# Mutations in a minibinder against a cyanobacterial nucleotidyltransferase

The target was a nucleotidyltransferase from Cyanobacteriota.

Target sequence: MLRDIESLIDIERASARILRFSRDIEQTELVTNDEKLAAILYQITIIGEATKRLSMEFRQQHPEIPWRSLAGMRDIIVHEYDQVDLDIVWDVIKYEIPQLLRQIEPLLMDSNPNESH

Starting binder: QKERVKRIIKKTDELIKRKGVSEEDSEDVYIFVKKKEAFENGDEEAGYEMDWIALRLQVLLNSQ

Predicted complex (target, then binder):
């Protein structure tokens, strides 16, 4: 339970960093700014690592979150940036990261191990 | 937007076909096909998950 909360905090922090890094850019800057792209992709791998640390029980309780796909993001660095479709990365930044935050923030506020009874 | 999700679906379908992987052989392809069907049947929520699913498939299939 505490380990799951710590992993959720890491996901929340990485998600917030992605939004901060991308706050003032357009999609074309993602393609042309290698430093910003690298920083964003690194935070996505942190989400993947933190997702892998979540317990199976916790993930099963929240099937609306695409845990399998999130966990797979750990490997995104291995494939170099030019093998990743940046239009999809942009959609992740613009739509998926805010949705993920909306999904996990209540879990951090409501994490009470005894509340299930 | 729906137009972006349709484009992602098309790109991902083309990748799967190019790599020759079927939903019977890959749980990730199976998940993609089911989310694609839900989106095409009007489930707008399936569209947001599609970006994560498509990105995972690119990572997995391009590593082969």
């Amino acid at each position: 339970m505490l380990r799951d909360i710590e992993s959720l905090i890491d996901i929340e922090r990485a998600s917030a960093r992605i939004l901060r890094f991308s706050r003032d850019i357009e999609q074309t800057e993602l393609v042309t700014n290698d430093e910003k792209l690298a920083a964003i992709l690194y935070q996505i791998t942190i989400i993947g690592e933190a997702t892998k640390r979540l317990s199976m029980e916790f993930r099963q309780q929240h099937p609306e979150i695409p845990w399998r796909s999130l966990a797979g993001m750990r490997d995104i660095i291995v494939h170099e940036y030019d093998q990743v479709d940046l239009d999809i990365v942009w959609d992740v930044i613009k739509y998926e990261i805010p949705q993920l935050l909306r999904q996990i923030e209540p879990l951090l506020m409501d994490s009470n191990p005894n509340e299930s009874h | 937007q729906k137009e972006r999700v349709k484009r992602i679906i098309k790109k991902t379908d083309e990748l799967i076909k190019r790599k020759g992987v079927s939903e019977e052989d890959s749980e990730d392809v199976y998940i993609f096909v089911k989310k694609k069907e839900a989106f095409e049947n009007g489930d707008e929520e399936a569209g947001y998950e599609m970006d994560w699913i498509a990105l995972r498939l690119q990572v997995l299939l391009n590593s082969q």

All structures and binding outcomes described here were predicted by computation, and none was measured.

## Design 1: A54V

Binder A54, in helix 3, rested against target I88. In the prediction, A54V left the binder no more or less sticky toward the target. Valine met the same isoleucine and found no new partner, while binder K11 lost its salt bridge to target D87.

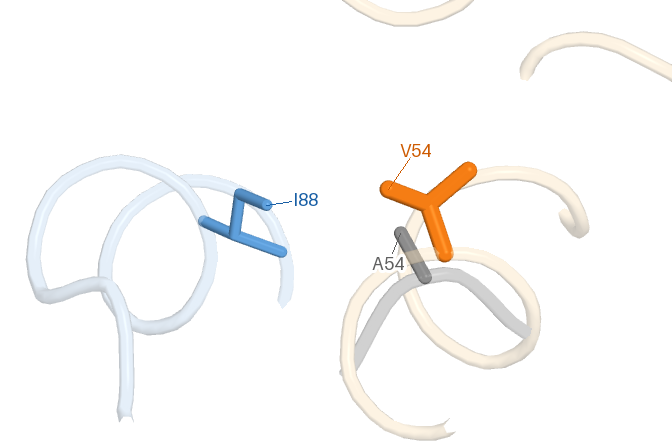
A54V beside target I88, with the old side chain gray, the new one orange and the target residue blue. Only one of the repeated predictions is pictured each time, with dashes for its possible hydrogen bonds; the discussion ignores those that don't recur across predictions.

## Design 2: D51Y/W52F/L55V

In binder helix 3, D51 lay against target D91 and E96, W52 against P66, L70, M73, V92, E96 and I97, and L55 against M73, I76, I88 and V89. Modeled together, the mutations appeared to impair binding. The binder could not be placed reliably. Shrinking W52 and L55 may have underfilled a hydrophobic surface, but no mutation's effect was isolated.

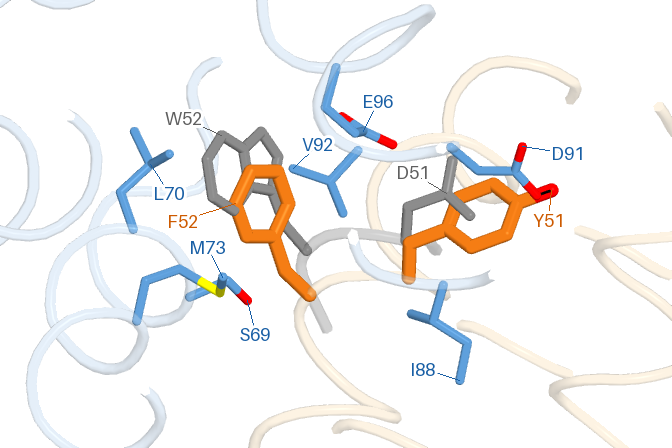
W52F and D51Y near target L70, M73, D91, V92 and E96.

## Design 3: I53L

Binder I53, in helix 3, only grazed target S69. Predicted binding with I53L was probably indistinguishable from that of the running best, still the starting binder. Leucine made the same marginal contact.

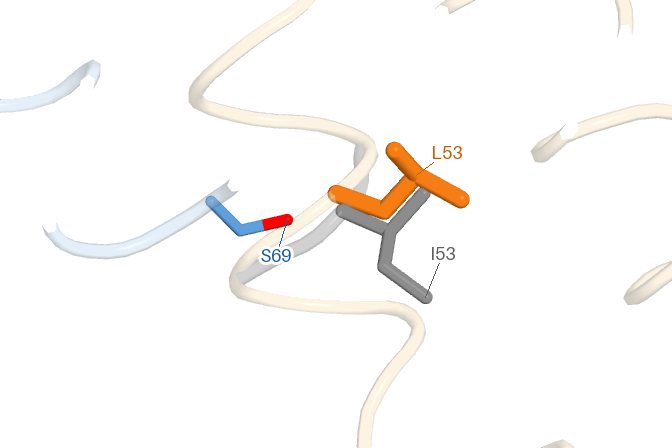
I53L beside target S69.

## Design 4: Y48I

Binder Y48, in the loop before helix 3, hydrogen-bonded to the backbone of target E64 and leaned on Q99. Y48I rendered the modeled binder about as sticky as before. Isoleucine retained only the Q99 contact, suggesting that the tyrosine's hydrogen bond was dispensable.

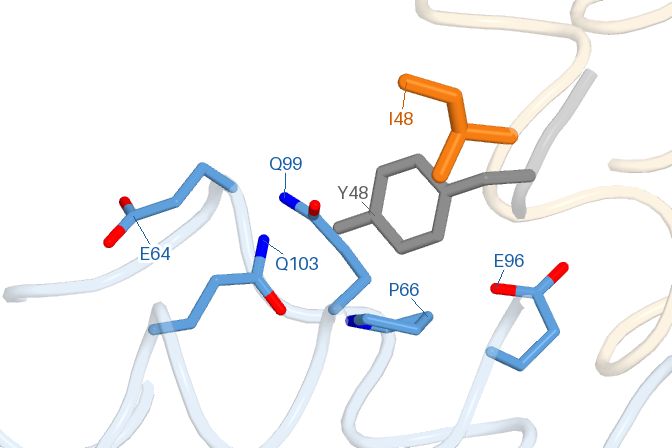
Y48I near target E64, P66, E96 and Q99.

## Design 5: Y48E

An acid next replaced the same tyrosine, the partner of target E64 and Q99. When modeled, Y48E appeared to leave binding unaffected. Glutamate merely brushed target E96 and Q99, again pointing to a tolerant position.

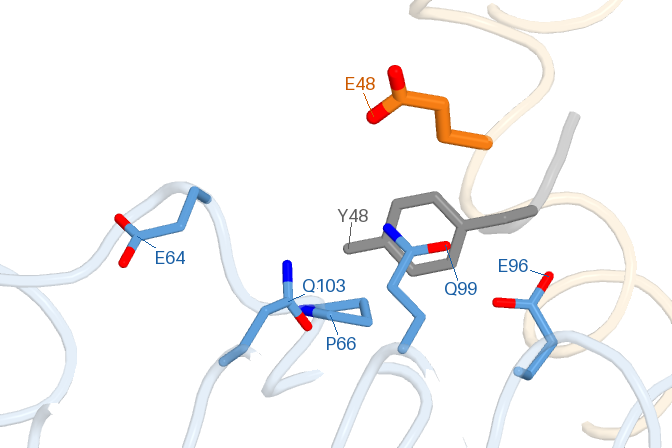
Y48E near target E64, P66, E96 and Q99.

## Design 6: I53E/R56Y/V59Y

Along binder helix 3, I53 grazed target S69, and V59 sat against D75 and I76. Binder R56 touched target R68 and S69, hydrogen-bonding to the R68 backbone. The triple mutant was predicted to bind more loosely than the running best. No dependable pose emerged, so contacts could not explain the loss.

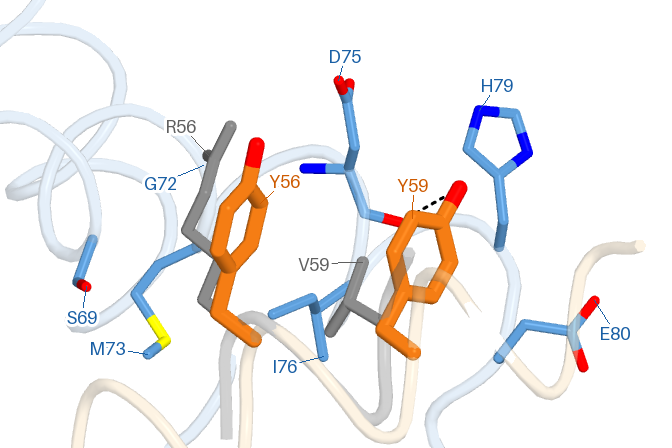
R56Y and V59Y near target S69, G72, D75 and I76.

## Design 7: I31V

Binder I31, in helix 2, scarcely reached target R68. I31V made the binder neither more nor less sticky in the prediction. Valine remained just as peripheral, and the starting binder stayed the running best.

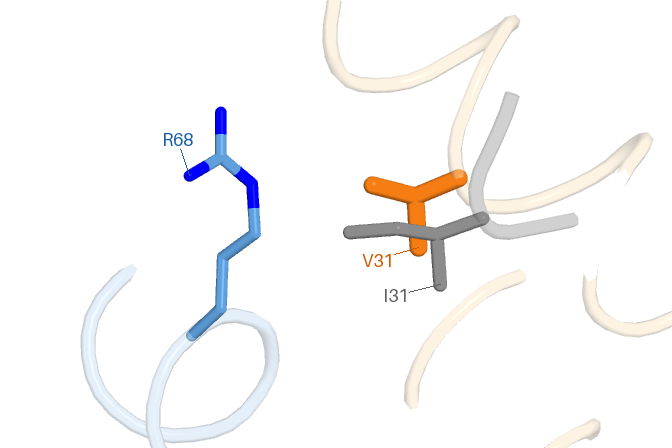
I31V beside target R68.

## Design 8: D51A

Binder D51 held its carboxylate close to target D91 and E96, while its backbone hydrogen-bonded to E96. As modeled, D51A appeared to enhance binding greatly, and it was carried forward. Alanine still fitted against both acids, though without the hydrogen bond. The gain most likely came from removing a negative charge that they repelled.

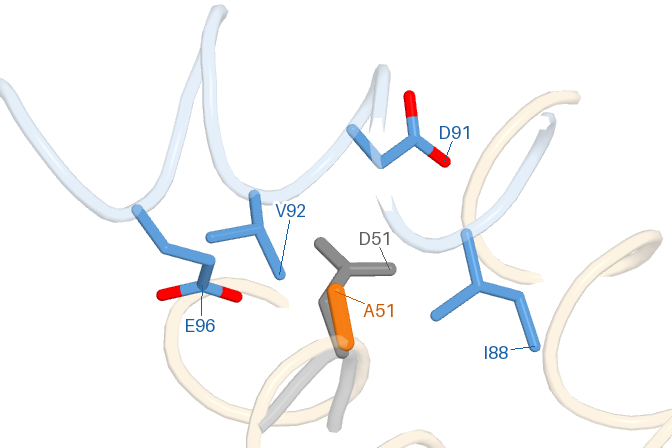
D51A near target I88, D91, V92 and E96.

## Design 9: E49N/A51Y/V59W

Binder loop residue E49 touched target P66 and bonded through its backbone to E96. Binder A51 met target D91 and E96, and binder V59 met D75 and I76. Computed binding was probably far looser than for the running best.

N49 added a hydrogen bond to the target E64 backbone, Y51 spread onto target V92 and Y95, and W59 kept only I76. Binder R4 and I8 lost their packing against target D91, as did K11 against D85. The bulky rings may have displaced helix 1, although this design did not separate the mutations.

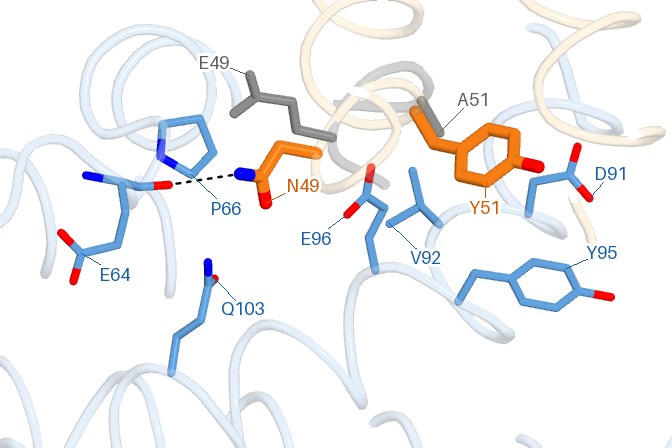
A51Y and E49N near target E64, P66, D91, Y95 and E96.

## Design 10: L55E

Binder L55 nestled among target M73, I76, V84, I88 and V89. L55E rendered the binder far less sticky in the prediction, and no reliable bound arrangement was found. Burying a carboxylate among these nonpolar side chains would presumably strip away its water without offering a compensating partner.

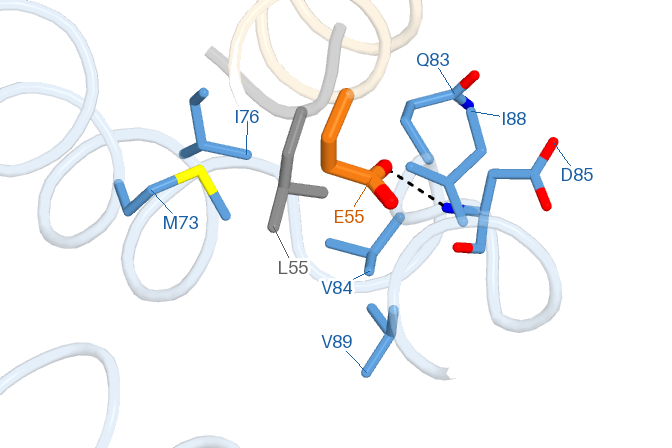
L55E among target M73, I76, V84, I88 and V89.

## Design 11: E49N

Binder E49 rested on target P66, with its backbone bonded to E96. Modeled alone, E49N appeared to enhance binding, and it joined D51A in the running best. Asparagine preserved those contacts and added a hydrogen bond to the target E64 backbone. Its amide can donate such a bond where a carboxylate cannot, and shedding a charge near target acids may also have helped. The loss in design 9 therefore probably arose from A51Y, V59W or both.

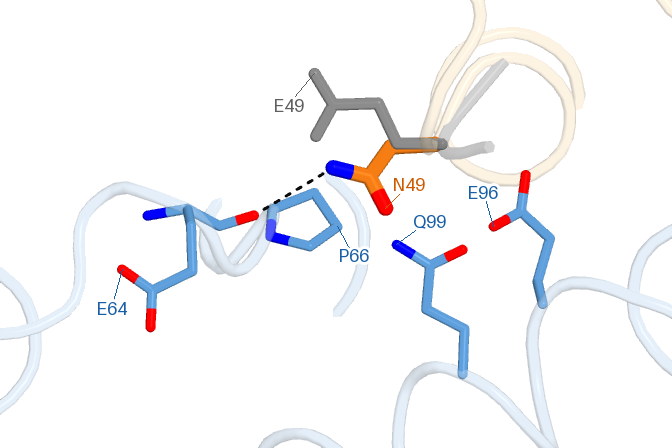
E49N near target E64, P66, E96 and Q99.

## Design 12: R4A/I31V/N49M

Binder R4, in helix 1, formed a salt bridge with target D91 and touched Y95. Binder I31 grazed target R68, and N49 engaged E64, P66 and E96. This combination was predicted to be much looser than the running best.

A4 kept only Y95, and V31 had no lasting contact. M49 reached target Q99 and L100 but gave up the E64 hydrogen bond. Binder R7 took over the bridge to D91, while binder K11 lost packing against target D85 and D87, and W52 against P66. The lost polar bonds may have mattered, but no single cause was established.

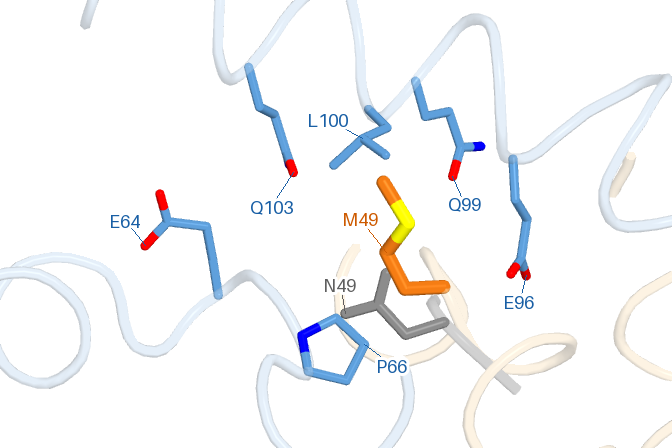
N49M near target E64, P66, E96, Q99 and L100.

## Design 13: N49K

Binder N49, bonded to the target E64 backbone, was now changed alone. N49K left the modeled binder less sticky. Lysine kept the contacts with target P66 and E96 but not the E64 bond. Glutamate and methionine had also lacked that bond, making it a plausible source of asparagine's advantage.

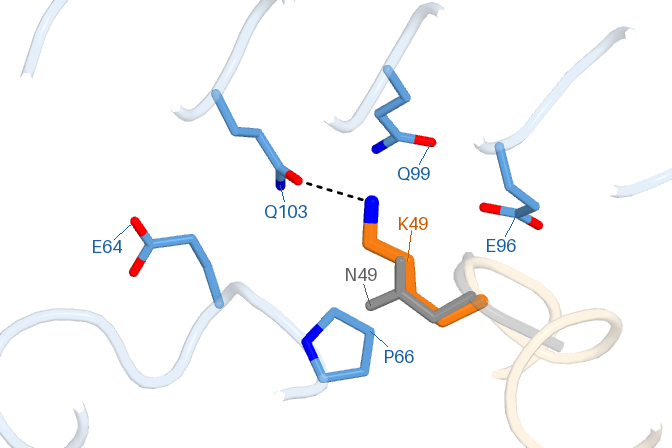
N49K near target E64, P66, E96 and Q99.

## Design 14: T12M

Binder T12, in helix 1, made only glancing contact with target I88. In the model, T12M appeared to impair binding. Methionine touched I88 just as lightly, so the contacts did not account for the result.

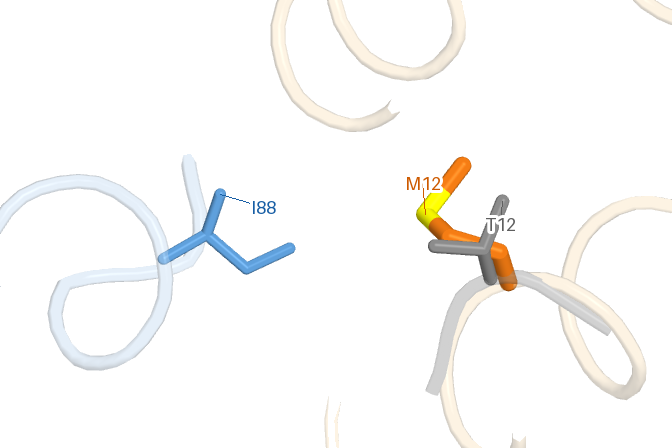
T12M beside target I88.

## Design 15: Q58K

Binder Q58, in helix 3, lay against target D85 and I88. With Q58K, computed binding was probably far looser than for the running best. Lysine formed a salt bridge with D85 but left I88. Although some packing was gained elsewhere, binder K11 lost its packing against target D85 and D87 and its bridge to D87. The new lysine may have competed with K11 for the same acidic patch.

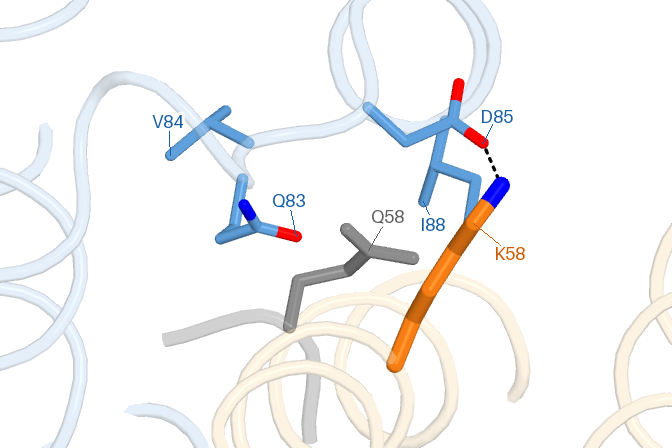
Q58K near target Q83, V84, D85 and I88.

## Design 16: R4H/Y48K/R56H

Binder R4 paired with target D91 and touched Y95, while binder Y48 now only skimmed Q99. Binder R56 rested on target S69, near the like charge of R68. Together the mutations rendered the binder stickier in the prediction, and all were carried forward.

H4 stayed against D91 and Y95, with binder R7 supplying the salt bridge. K48 settled against Q99, which gained a hydrogen bond from binder N49. H56 lay across target R68, S69, G72 and M73, and binder D28 gained packing against R68. Relief of repulsion at R68 was a plausible contributor, but the credit could not be divided.

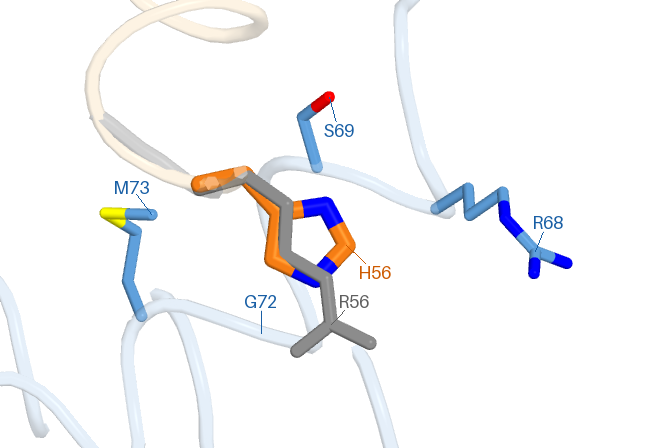
R56H near target R68, S69, G72 and M73.

## Design 17: E27G/D28H/L55A

Binder E27 and D28, in helix 2, formed salt bridges with target R68, and binder L55 covered M73, I76, I88 and V89. Modeled as a set, the mutations appeared to impair binding severely. G27 lost steady contact, H28 touched R68 without a bridge, and A55 reached only M73. Lost charge pairing, lost hydrophobic packing or both could have been responsible.

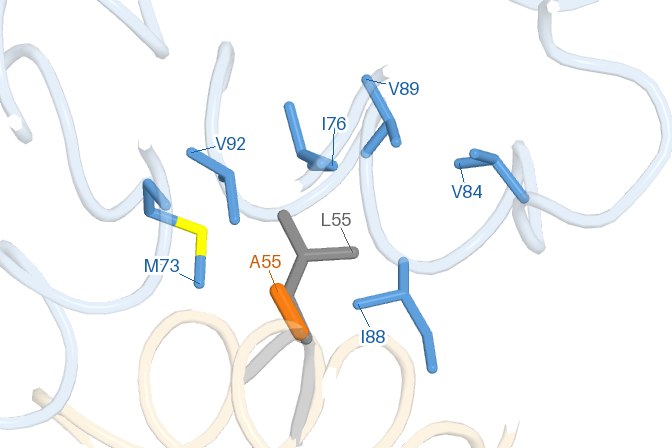
L55A among target M73, I76, I88 and V89.

## Design 18: K35R

Binder K35, in helix 2, had no persistent target contact. K35R was probably indistinguishable from the running best in predicted binding and was not kept. Arginine likewise found no partner, which likely explained the neutral result, although binder D28 lost its packing against target R68.

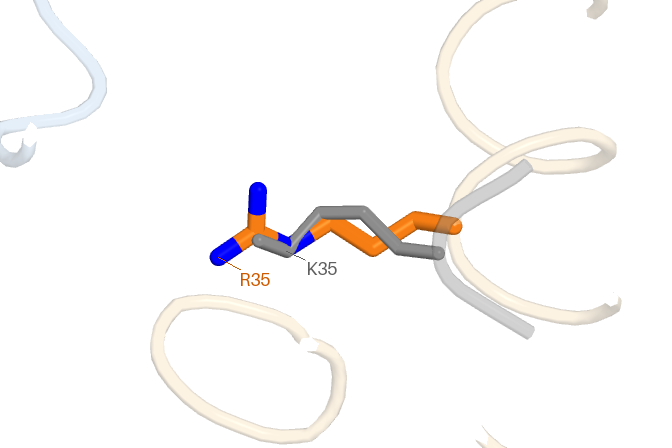
K35R, with no target residue near enough to be drawn.

## The resulting binder

Design 16 was the best overall. It carried R4H/Y48K/E49N/D51A/R56H and was predicted to bind far better than the starting binder.

Final sequence: QKEHVKRIIKKTDELIKRKGVSEEDSEDVYIFVKKKEAFENGDEEAGKNMAWIALHLQVLLNSQ

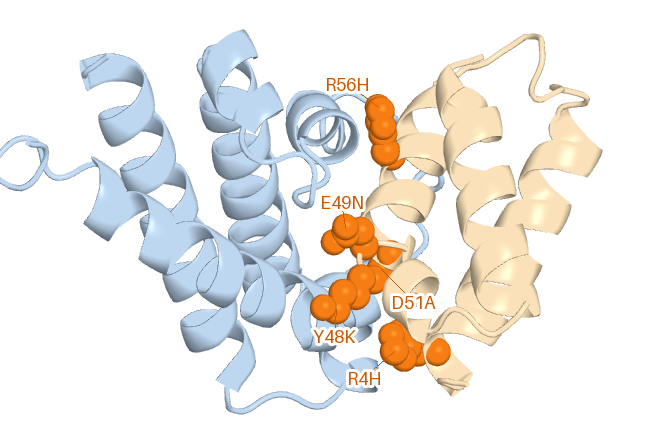
The final complex, with the target pale blue, the binder pale orange and the mutated side chains as orange spheres.

## What this target wants from a binder

The predictions favored a hydrophobic center on binder helix 3, with W52 and L55 covering the target surface around L70, M73, I76, I88, V89 and V92. Beside it, they favored small, uncharged alanine at binder position 51, facing target D91 and E96, and asparagine at 49, reaching the target E64 backbone.

Around this center, the favored binder matched the target's charges. Its R7 and K11 met target D91, D85 and D87, and its E27 and D28 met R68. It kept neutral Q58 and compact V59, while H4, K48 and H56 were supported only as a group. Binder position 48 accepted varied side chains, and 31, 35, 53 and 54 accepted conservative changes.

The predictions disfavored an acid at binder position 51 or 55, lysine at 49 or 58, and methionine at 12. They also disfavored combinations that shrank W52 or L55 or placed large aromatic rings at 51 or 59.